# Binding the sheet and tail of a MoaD/ThiS family protein

This site poses the problem of covering greasy side chains without stranding the charges beside them. The target, a MoaD/ThiS family protein from Eubacteriales, presents a hydrophobic strand surface and C-terminal tail, bordered by arginines. The binder was a 67-residue miniprotein.

Target sequence: MALIRFLAPFNKITKVDSLQLDVKSIREMAGELVNIFGKEMDVILNKEGELSPGIVILVNRRNAHTLKGADTVLQEDSEVIIVPYIYGG

Starting binder: MSEEEIIDFLKSLAKLVRNDGFTTKDAIEILGEGFGGPSESKLEYEKYERALVEILKEEIKEALANQ

Predicted starting complex, target first:
Amino acid sequence: MALIRFLAPFNKITKVDSLQLDVKSIREMAGELVNIFGKEMDVILNKEGELSPGIVILVNRRNAHTLKGADTVLQEDSEVIIVPYIYGG
Amino acid sequence: MSEEEIIDFLKSLAKLVRNDGFTTKDAIEILGEGFGGPSESKLEYEKYERALVEILKEEIKEALANQ
Repeated sequence: MALIRFLAPFNKITKVDSLQLDVKSIREMAGELVNIFGKEMDVILNKEGELSPGIVILVNRRNAHTLKGADTVLQEDSEVIIVPYIYGG
Repeated sequence: MSEEEIIDFLKSLAKLVRNDGFTTKDAIEILGEGFGGPSESKLEYEKYERALVEILKEEIKEALANQ
């Protein structure tokens, strides 16, 4: 299972700092997080189904925007860190 | 993000170091990923990097005091 880590403010929505999910891509992870935590977690993908420009997803310390975005593959031992964009508020 | 929200984010980063085996360098790298902007915002980045280091120092002191 992939390990998903939530930094603030996302850990305020989930009320946990981490969760293990059986998901194969960032897109699948995004859908499952909405299924579990509700529409408040509907912030990872934009309306076109691509990674939102307002969020940073690190897959094994690599920025998913530099990988395959929402189609970035997750493996059983993958670590995902969900990071807000700080500057731009 | 408001300054209060950014401080909460920094505290969540510090918990990775305290509780989950991350180094201070790891936390600073993650801060850099979340802090994306023009090079002219470098002073704001440096302010929050210093704040993260101070939070880490304080949390280490608190952890030792609570043993």

Target residues are always labelled as such below, and all others are the binder's. Initially, F9 in helix 1 lay against target L7, V83, P84 and I86, and the loop residue F22 against target R5, R61 and I81. In helix 2, I30 covered target L58 and V83, while G34 and F35 met the tail. D20 and D26 formed salt bridges with target R5 and R61, respectively.

Every structure and outcome here was computed, and none was measured. Each mutant was made from, and compared with, the best design up to that point, called the working design.

## 1. Positions 8 and 13

D8->G with L13->R was predicted to be very harmful, and the complex could not be modelled reliably. L13 had rested against target L7. Arginine may have put a charge on that hydrophobic patch, or glycine may have loosened helix 1.

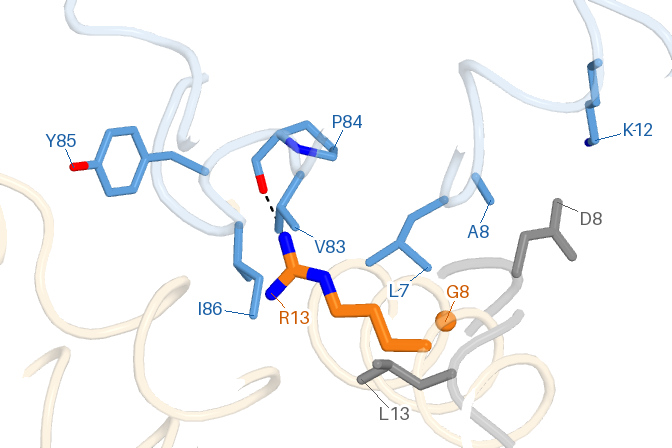
L13->R and D8->G near target L7, A8 and K12, with old side chains gray, new ones orange and target residues blue. The close-ups each come from a single predicted structure, whose polar contacts are dashed; only those that persist from model to model count as bonds in the text.

## 2. Positions 8 and 30

Predicted binding fell sharply with D8->T and I30->A. Threonine settled against target A8, but alanine scarcely reached target L58 and V83, which isoleucine had covered, and F22 lost target R5. Thinner hydrophobic cover seemed the likelier cause.

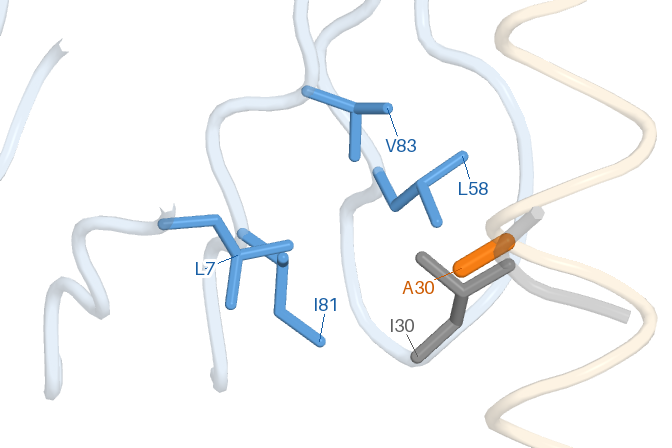
I30->A beside target L58 and V83.

## 3. Positions 34, 35 and 38

G34->V, F35->M and P38->Y were together predicted to be harmless. Valine kept the backbone hydrogen bond to target I86 and added packing against target V83 and I86. However, positions 35 and 38 let go of target Y87, and I30 lost target V83. Gains and losses may have cancelled, and the starting binder remained the working design.

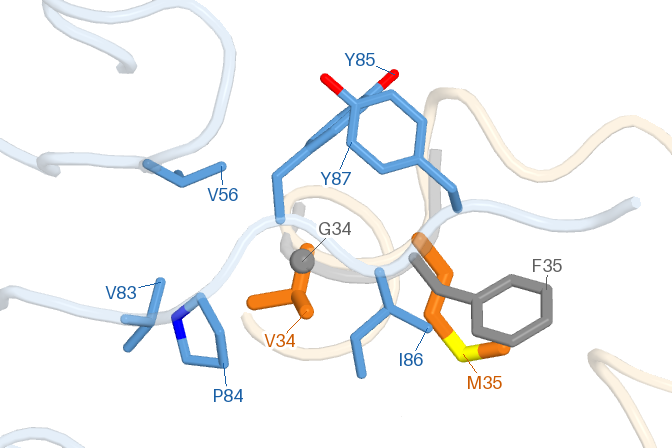
G34->V and F35->M near target V83, I86 and Y87.

## 4. Positions 9, 35 and 41

F9->L, F35->Y and S41->Q left predicted binding essentially unchanged and were not kept. Leucine preserved the contacts of F9 except target V83, and tyrosine held target I86 but lost target Y87. In the loop, glutamine extended from target Y87 to target G88, while E29 gained a salt bridge to target R61, perhaps compensating.

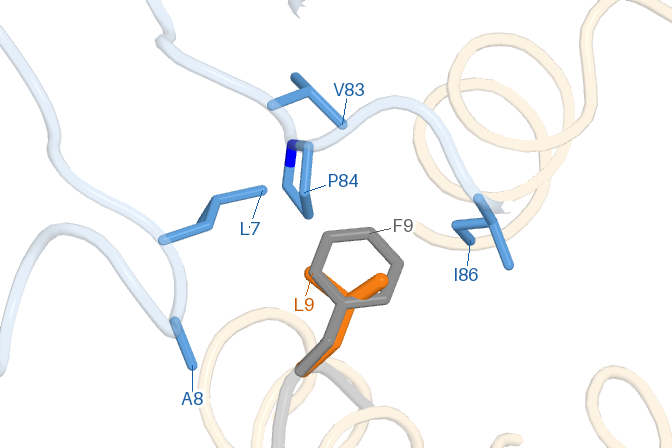
F9->L among target L7, V83, P84 and I86.

## 5. Positions 9 and 16

F9->Y with L16->E was expected to hurt. Tyrosine kept the same neighbours but brought a hydroxyl into nonpolar surroundings. Glutamate gave up leucine's packing against target L7, approached the like charge of target D17, and paired with target R5 as D20 lost it. The new salt bridge thus merely replaced an old one.

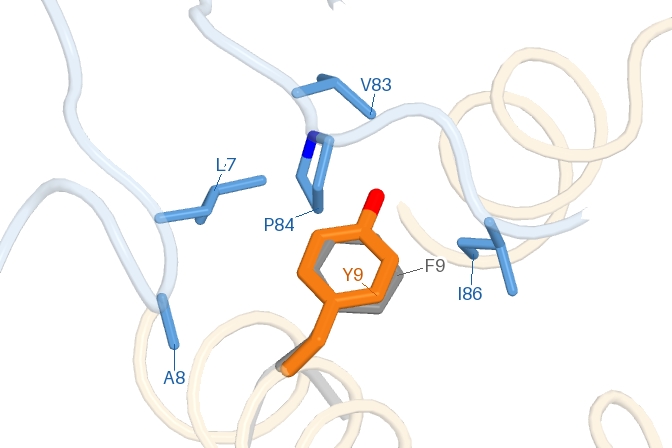
F9->Y against target L7, V83, P84 and I86.

## 6. Positions 15, 35 and 41

The combination of K15->Q, F35->K and S41->T was predicted to be severely damaging, leaving no trustworthy docking. K15 had paired with target D17, F35 had covered target I86 and Y87, and S41 had touched target Y87. A charge against the hydrophobic tail was a plausible culprit, though not isolated.

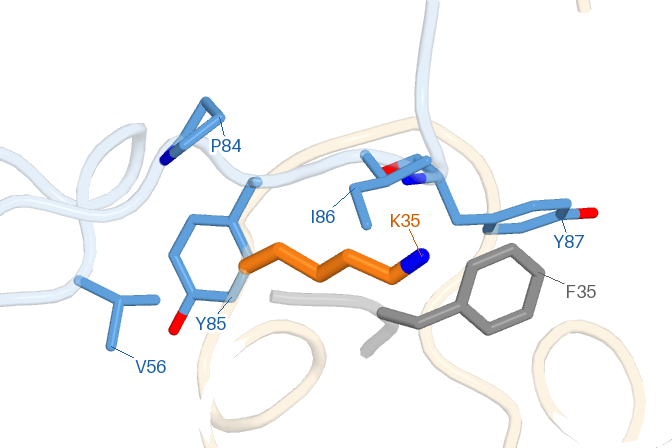
F35->K near target I86 and Y87, with the mutant laid onto the earlier design's pose.

## 7. Positions 8, 22 and 31

Predicted binding was reduced by D8->F, F22->Y and L31->V. Tyrosine hydrogen-bonded to target E79 but no longer lay against target R5. L16 picked up that arginine, while L13 lost target L7. F8 and V31, like their predecessors, only grazed the target. The added hydrogen bond apparently did not offset the other changes.

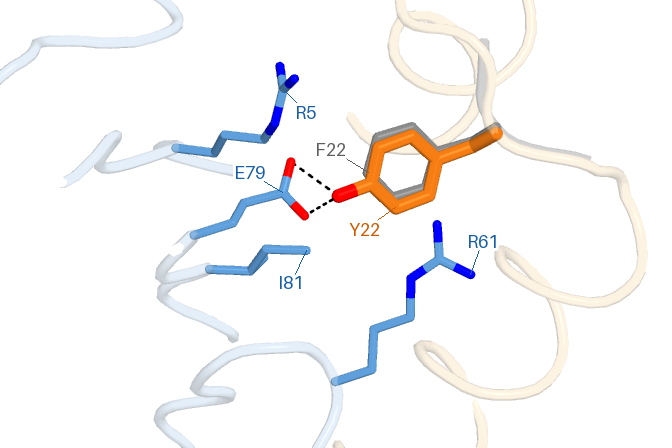
F22->Y among target R5, R61, E79 and I81.

## 8. Positions 34 and 45

G34->A with Y45->F was predicted to be helpful and became the working design. Alanine retained the backbone hydrogen bond to target I86 and added a methyl group against that residue. It also generally stabilizes helices better than glycine. Position 45, in helix 3, made no lasting target contact either way, though an indirect contribution remained possible.

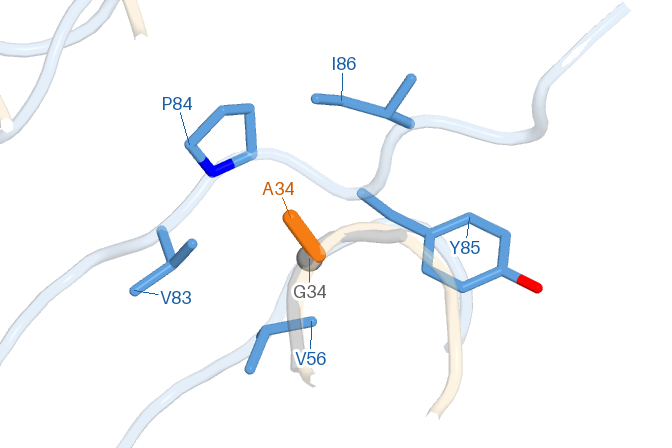
G34->A beside target V83 and I86.

## 9. Positions 13, 35 and 40

L13->I, F35->M and E40->A were predicted to be tolerated, without a gain to carry forward. Isoleucine only brushed target L7, I30 lost target L58, and position 40 stayed clear of the interface. Methionine covered target I86 as phenylalanine had, suggesting that position 35 did not require a ring.

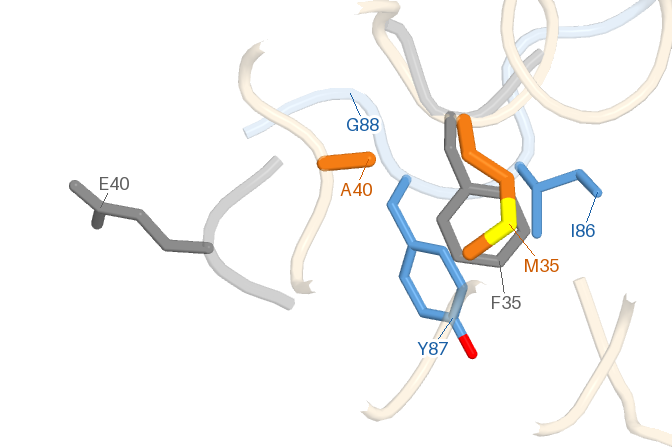
F35->M and E40->A near target I86, Y87 and G88.

## 10. Positions 26, 34 and 44

D26->E, A34->L and E44->T were expected to hurt badly. Glutamate preserved the salt bridge to target R61, and threonine gained target Y87. Leucine reached target V56 and V83 as well as I86, but the backbone hydrogen bond disappeared and I30 lost target V83. Its bulk probably wedged the backbones apart.

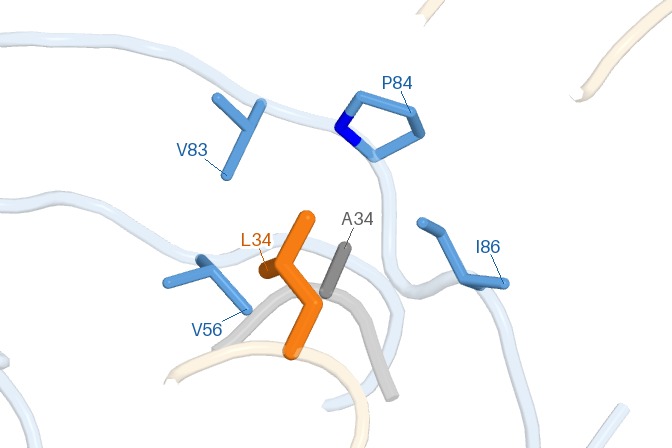
A34->L against target V56, V83 and I86.

## 11. Positions 8, 12 and 33

With D8->E, S12->W and E33->D, predicted binding was greatly reduced and no dependable complex emerged. S12 had nestled against target L7 and A8, hydrogen-bonding to the latter's backbone, where tryptophan was unlikely to fit. The shorter aspartate may also have fallen short of target L58 and N63, the partners of E33.

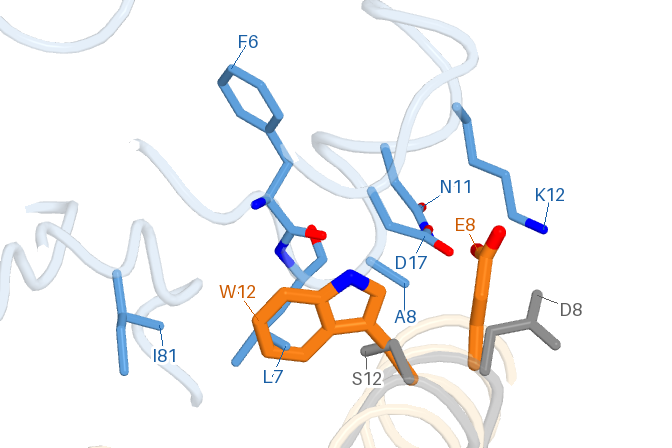
S12->W and D8->E near target L7, A8 and K12, with the mutant laid onto the earlier design's pose.

## 12. Positions 41 and 46

S41->H with E46->A made little difference to predicted binding and was set aside. Histidine lay against target Y87, which serine did not hold steadily in the working design, while position 46 stayed off the interface. The extra contact brought no evident benefit here.

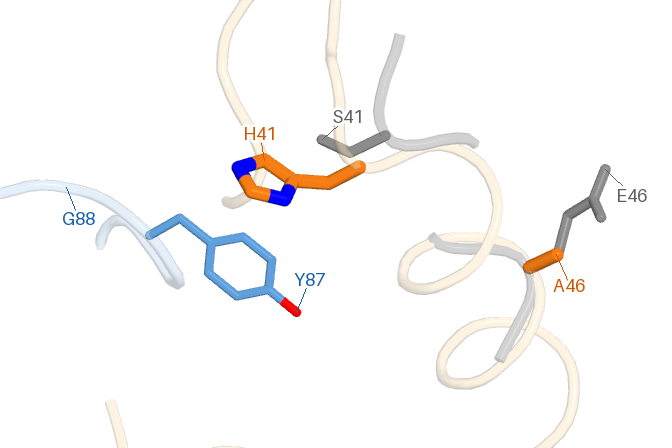
S41->H and E46->A, shown with target Y87 and G88.

## 13. Positions 12 and 20

S12->Y and D20->Y were predicted to be highly damaging. Both rings lay against target R5, but the hydrogen bond to target A8 and the salt bridge to target R5 were gone. F22, D26 and E33 also lost packing, suggesting that the added bulk had shifted the binder.

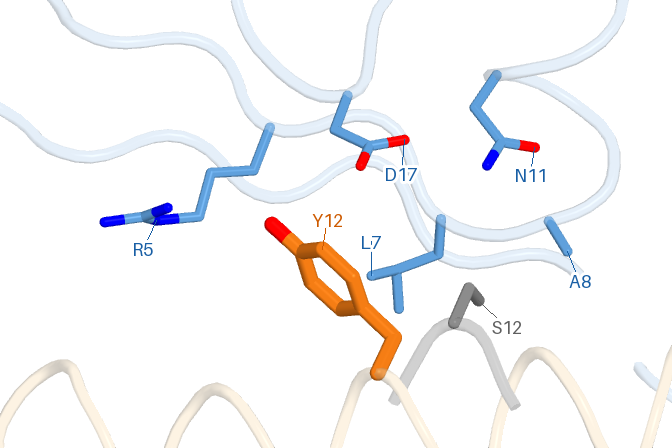
S12->Y near target R5, L7 and A8.

## 14. Positions 13 and 56

L13->I with L56->I was predicted to be advantageous and was carried forward. The contacts did not explain why. I13 only skimmed target L7, and position 56 in helix 3 stayed off the interface. K15 lost its salt bridge to target D17, while D26 and I30 lost packing against target R61 and L58, respectively. L13->I had also appeared in the neutral mutant 9, so credit remained uncertain.

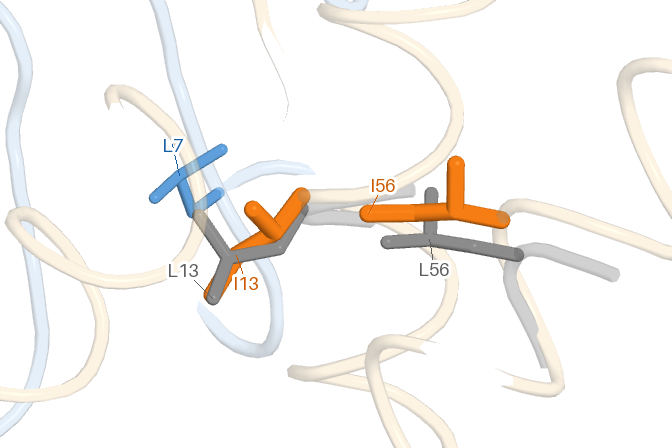
L13->I and L56->I, shown with target L7.

## 15. Positions 9 and 22

Combining F9->Y with F22->K was predicted to be strongly harmful. Y9 again kept the contacts of F9, though I30 lost target V83. Lysine formed a salt bridge with target E79 but abandoned the ring's packing against target R5, R61 and I81. It also placed a positive charge near target R5, which probably added to the cost.

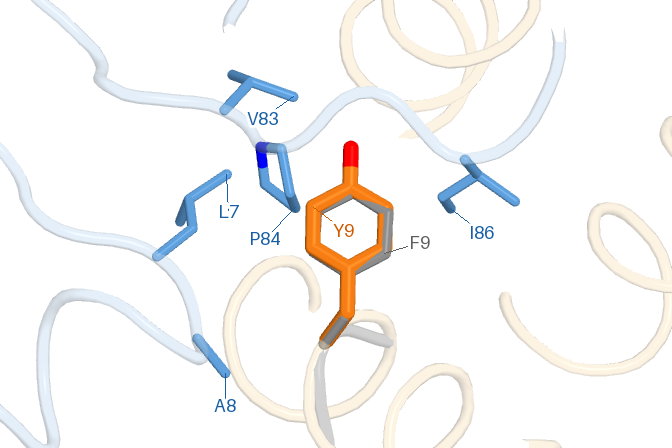
F9->Y among target L7, V83, P84 and I86.

## 16. Positions 13 and 35

I13->Y with F35->T greatly reduced predicted binding, and the binder could not be placed with confidence. Tyrosine may have crowded the space beside target L7. Threonine, being short and polar, probably could not cover target I86 as phenylalanine, methionine and tyrosine had.

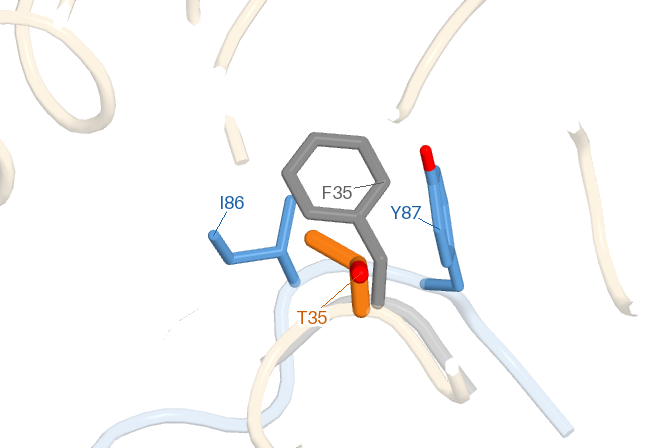
F35->T beside target I86 and Y87.

## 17. Positions 8, 22 and 34

D8->V, F22->Q and A34->G were expected to hurt considerably. Valine remained peripheral. Glutamine hydrogen-bonded to target R61 and E79 but lost the ring's packing, and glycine kept its backbone hydrogen bond while giving up the methyl contact with target I86. Although D26 regained packing against target R61, the loss of nonpolar contact seemed to dominate.

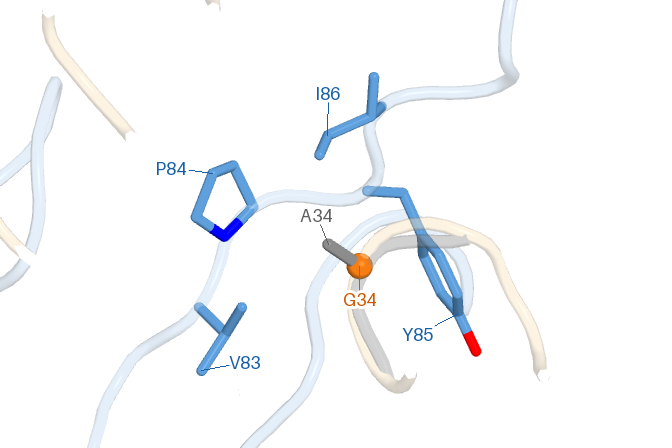
A34->G next to target V83 and I86.

## 18. Positions 22 and 30

F22->Y with I30->Y was predicted to be harmful. Y22 hydrogen-bonded to target R5 and E79 but left target R61, and Y30 traded target V83 for target L58 and I81. Even with a new salt bridge from D8 to target K12, the rings apparently fitted less well than the original side chains.

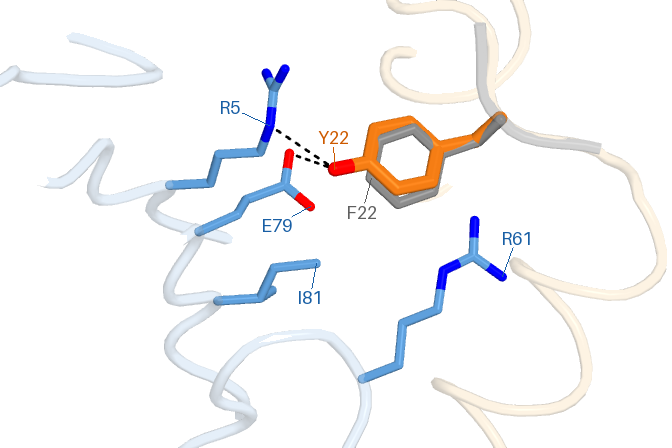
F22->Y near target R5, R61, E79 and I81.

## 19. Positions 11, 41 and 49

Predicted binding was improved by K11->R, S41->H and E49->S, which were all kept. Histidine lay against target Y87, which serine had only grazed, and M1 gained a backbone hydrogen bond to target I86. Positions 11 and 49 made no lasting target contact. Since S41->H had been part of the neutral mutant 12, it could not take sole credit.

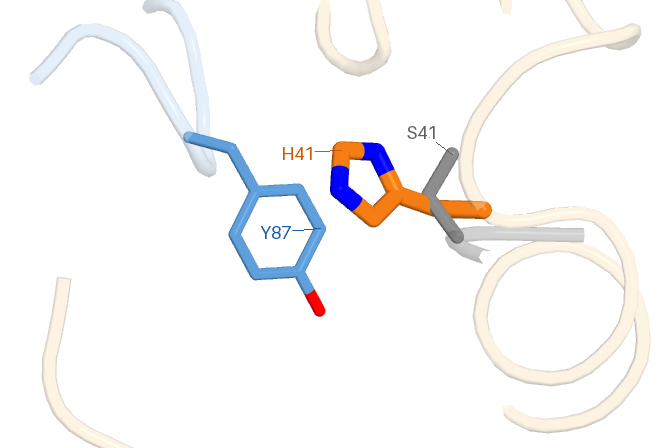
S41->H beside target Y87.

## What the predictions favor

Mutant 19 was the best design overall, with a confidently modelled interface and predicted binding far better than at the start. It carried K11->R, L13->I, G34->A, S41->H, Y45->F, E49->S and L56->I.

Final binder: MSEEEIIDFLRSIAKLVRNDGFTTKDAIEILGEAFGGPSEHKLEFEKYSRALVEIIKEEIKEALANQ

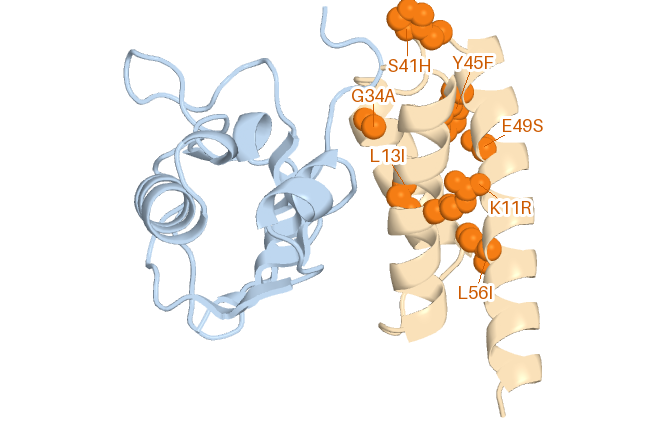
The whole final complex, with the target pale blue, the binder pale orange and side chains that differ from the start as orange spheres.

Mutations always came in groups, so preferences at single positions are inferences. The predictions favored a hydrophobic centre over target L7 and V83: phenylalanine or leucine at 9, leucine or isoleucine at 13, leucine at 16 and isoleucine at 30. At 22 they favored phenylalanine, lying against target R5, R61 and I81.

Target I86 was best served by a small residue at 34 that preserved the backbone hydrogen bond, with alanine preferred and valine tolerated, and by a sizeable, largely nonpolar one at 35. M1 and I6 added cover there, and H41 met target Y87. Around the rim, the favored designs kept S12 bonded to the backbone of target A8, D20 and D26 paired with target R5 and R61, and E33 bonded to target N63.

The predictions argued against large rings at 12, arginine or tyrosine at 13, alanine or tyrosine at 30, leucine at 34, and lysine or threonine at 35. They also disfavored adding polar groups at 9 or 22, even when, at 22, these brought a new hydrogen bond or salt bridge.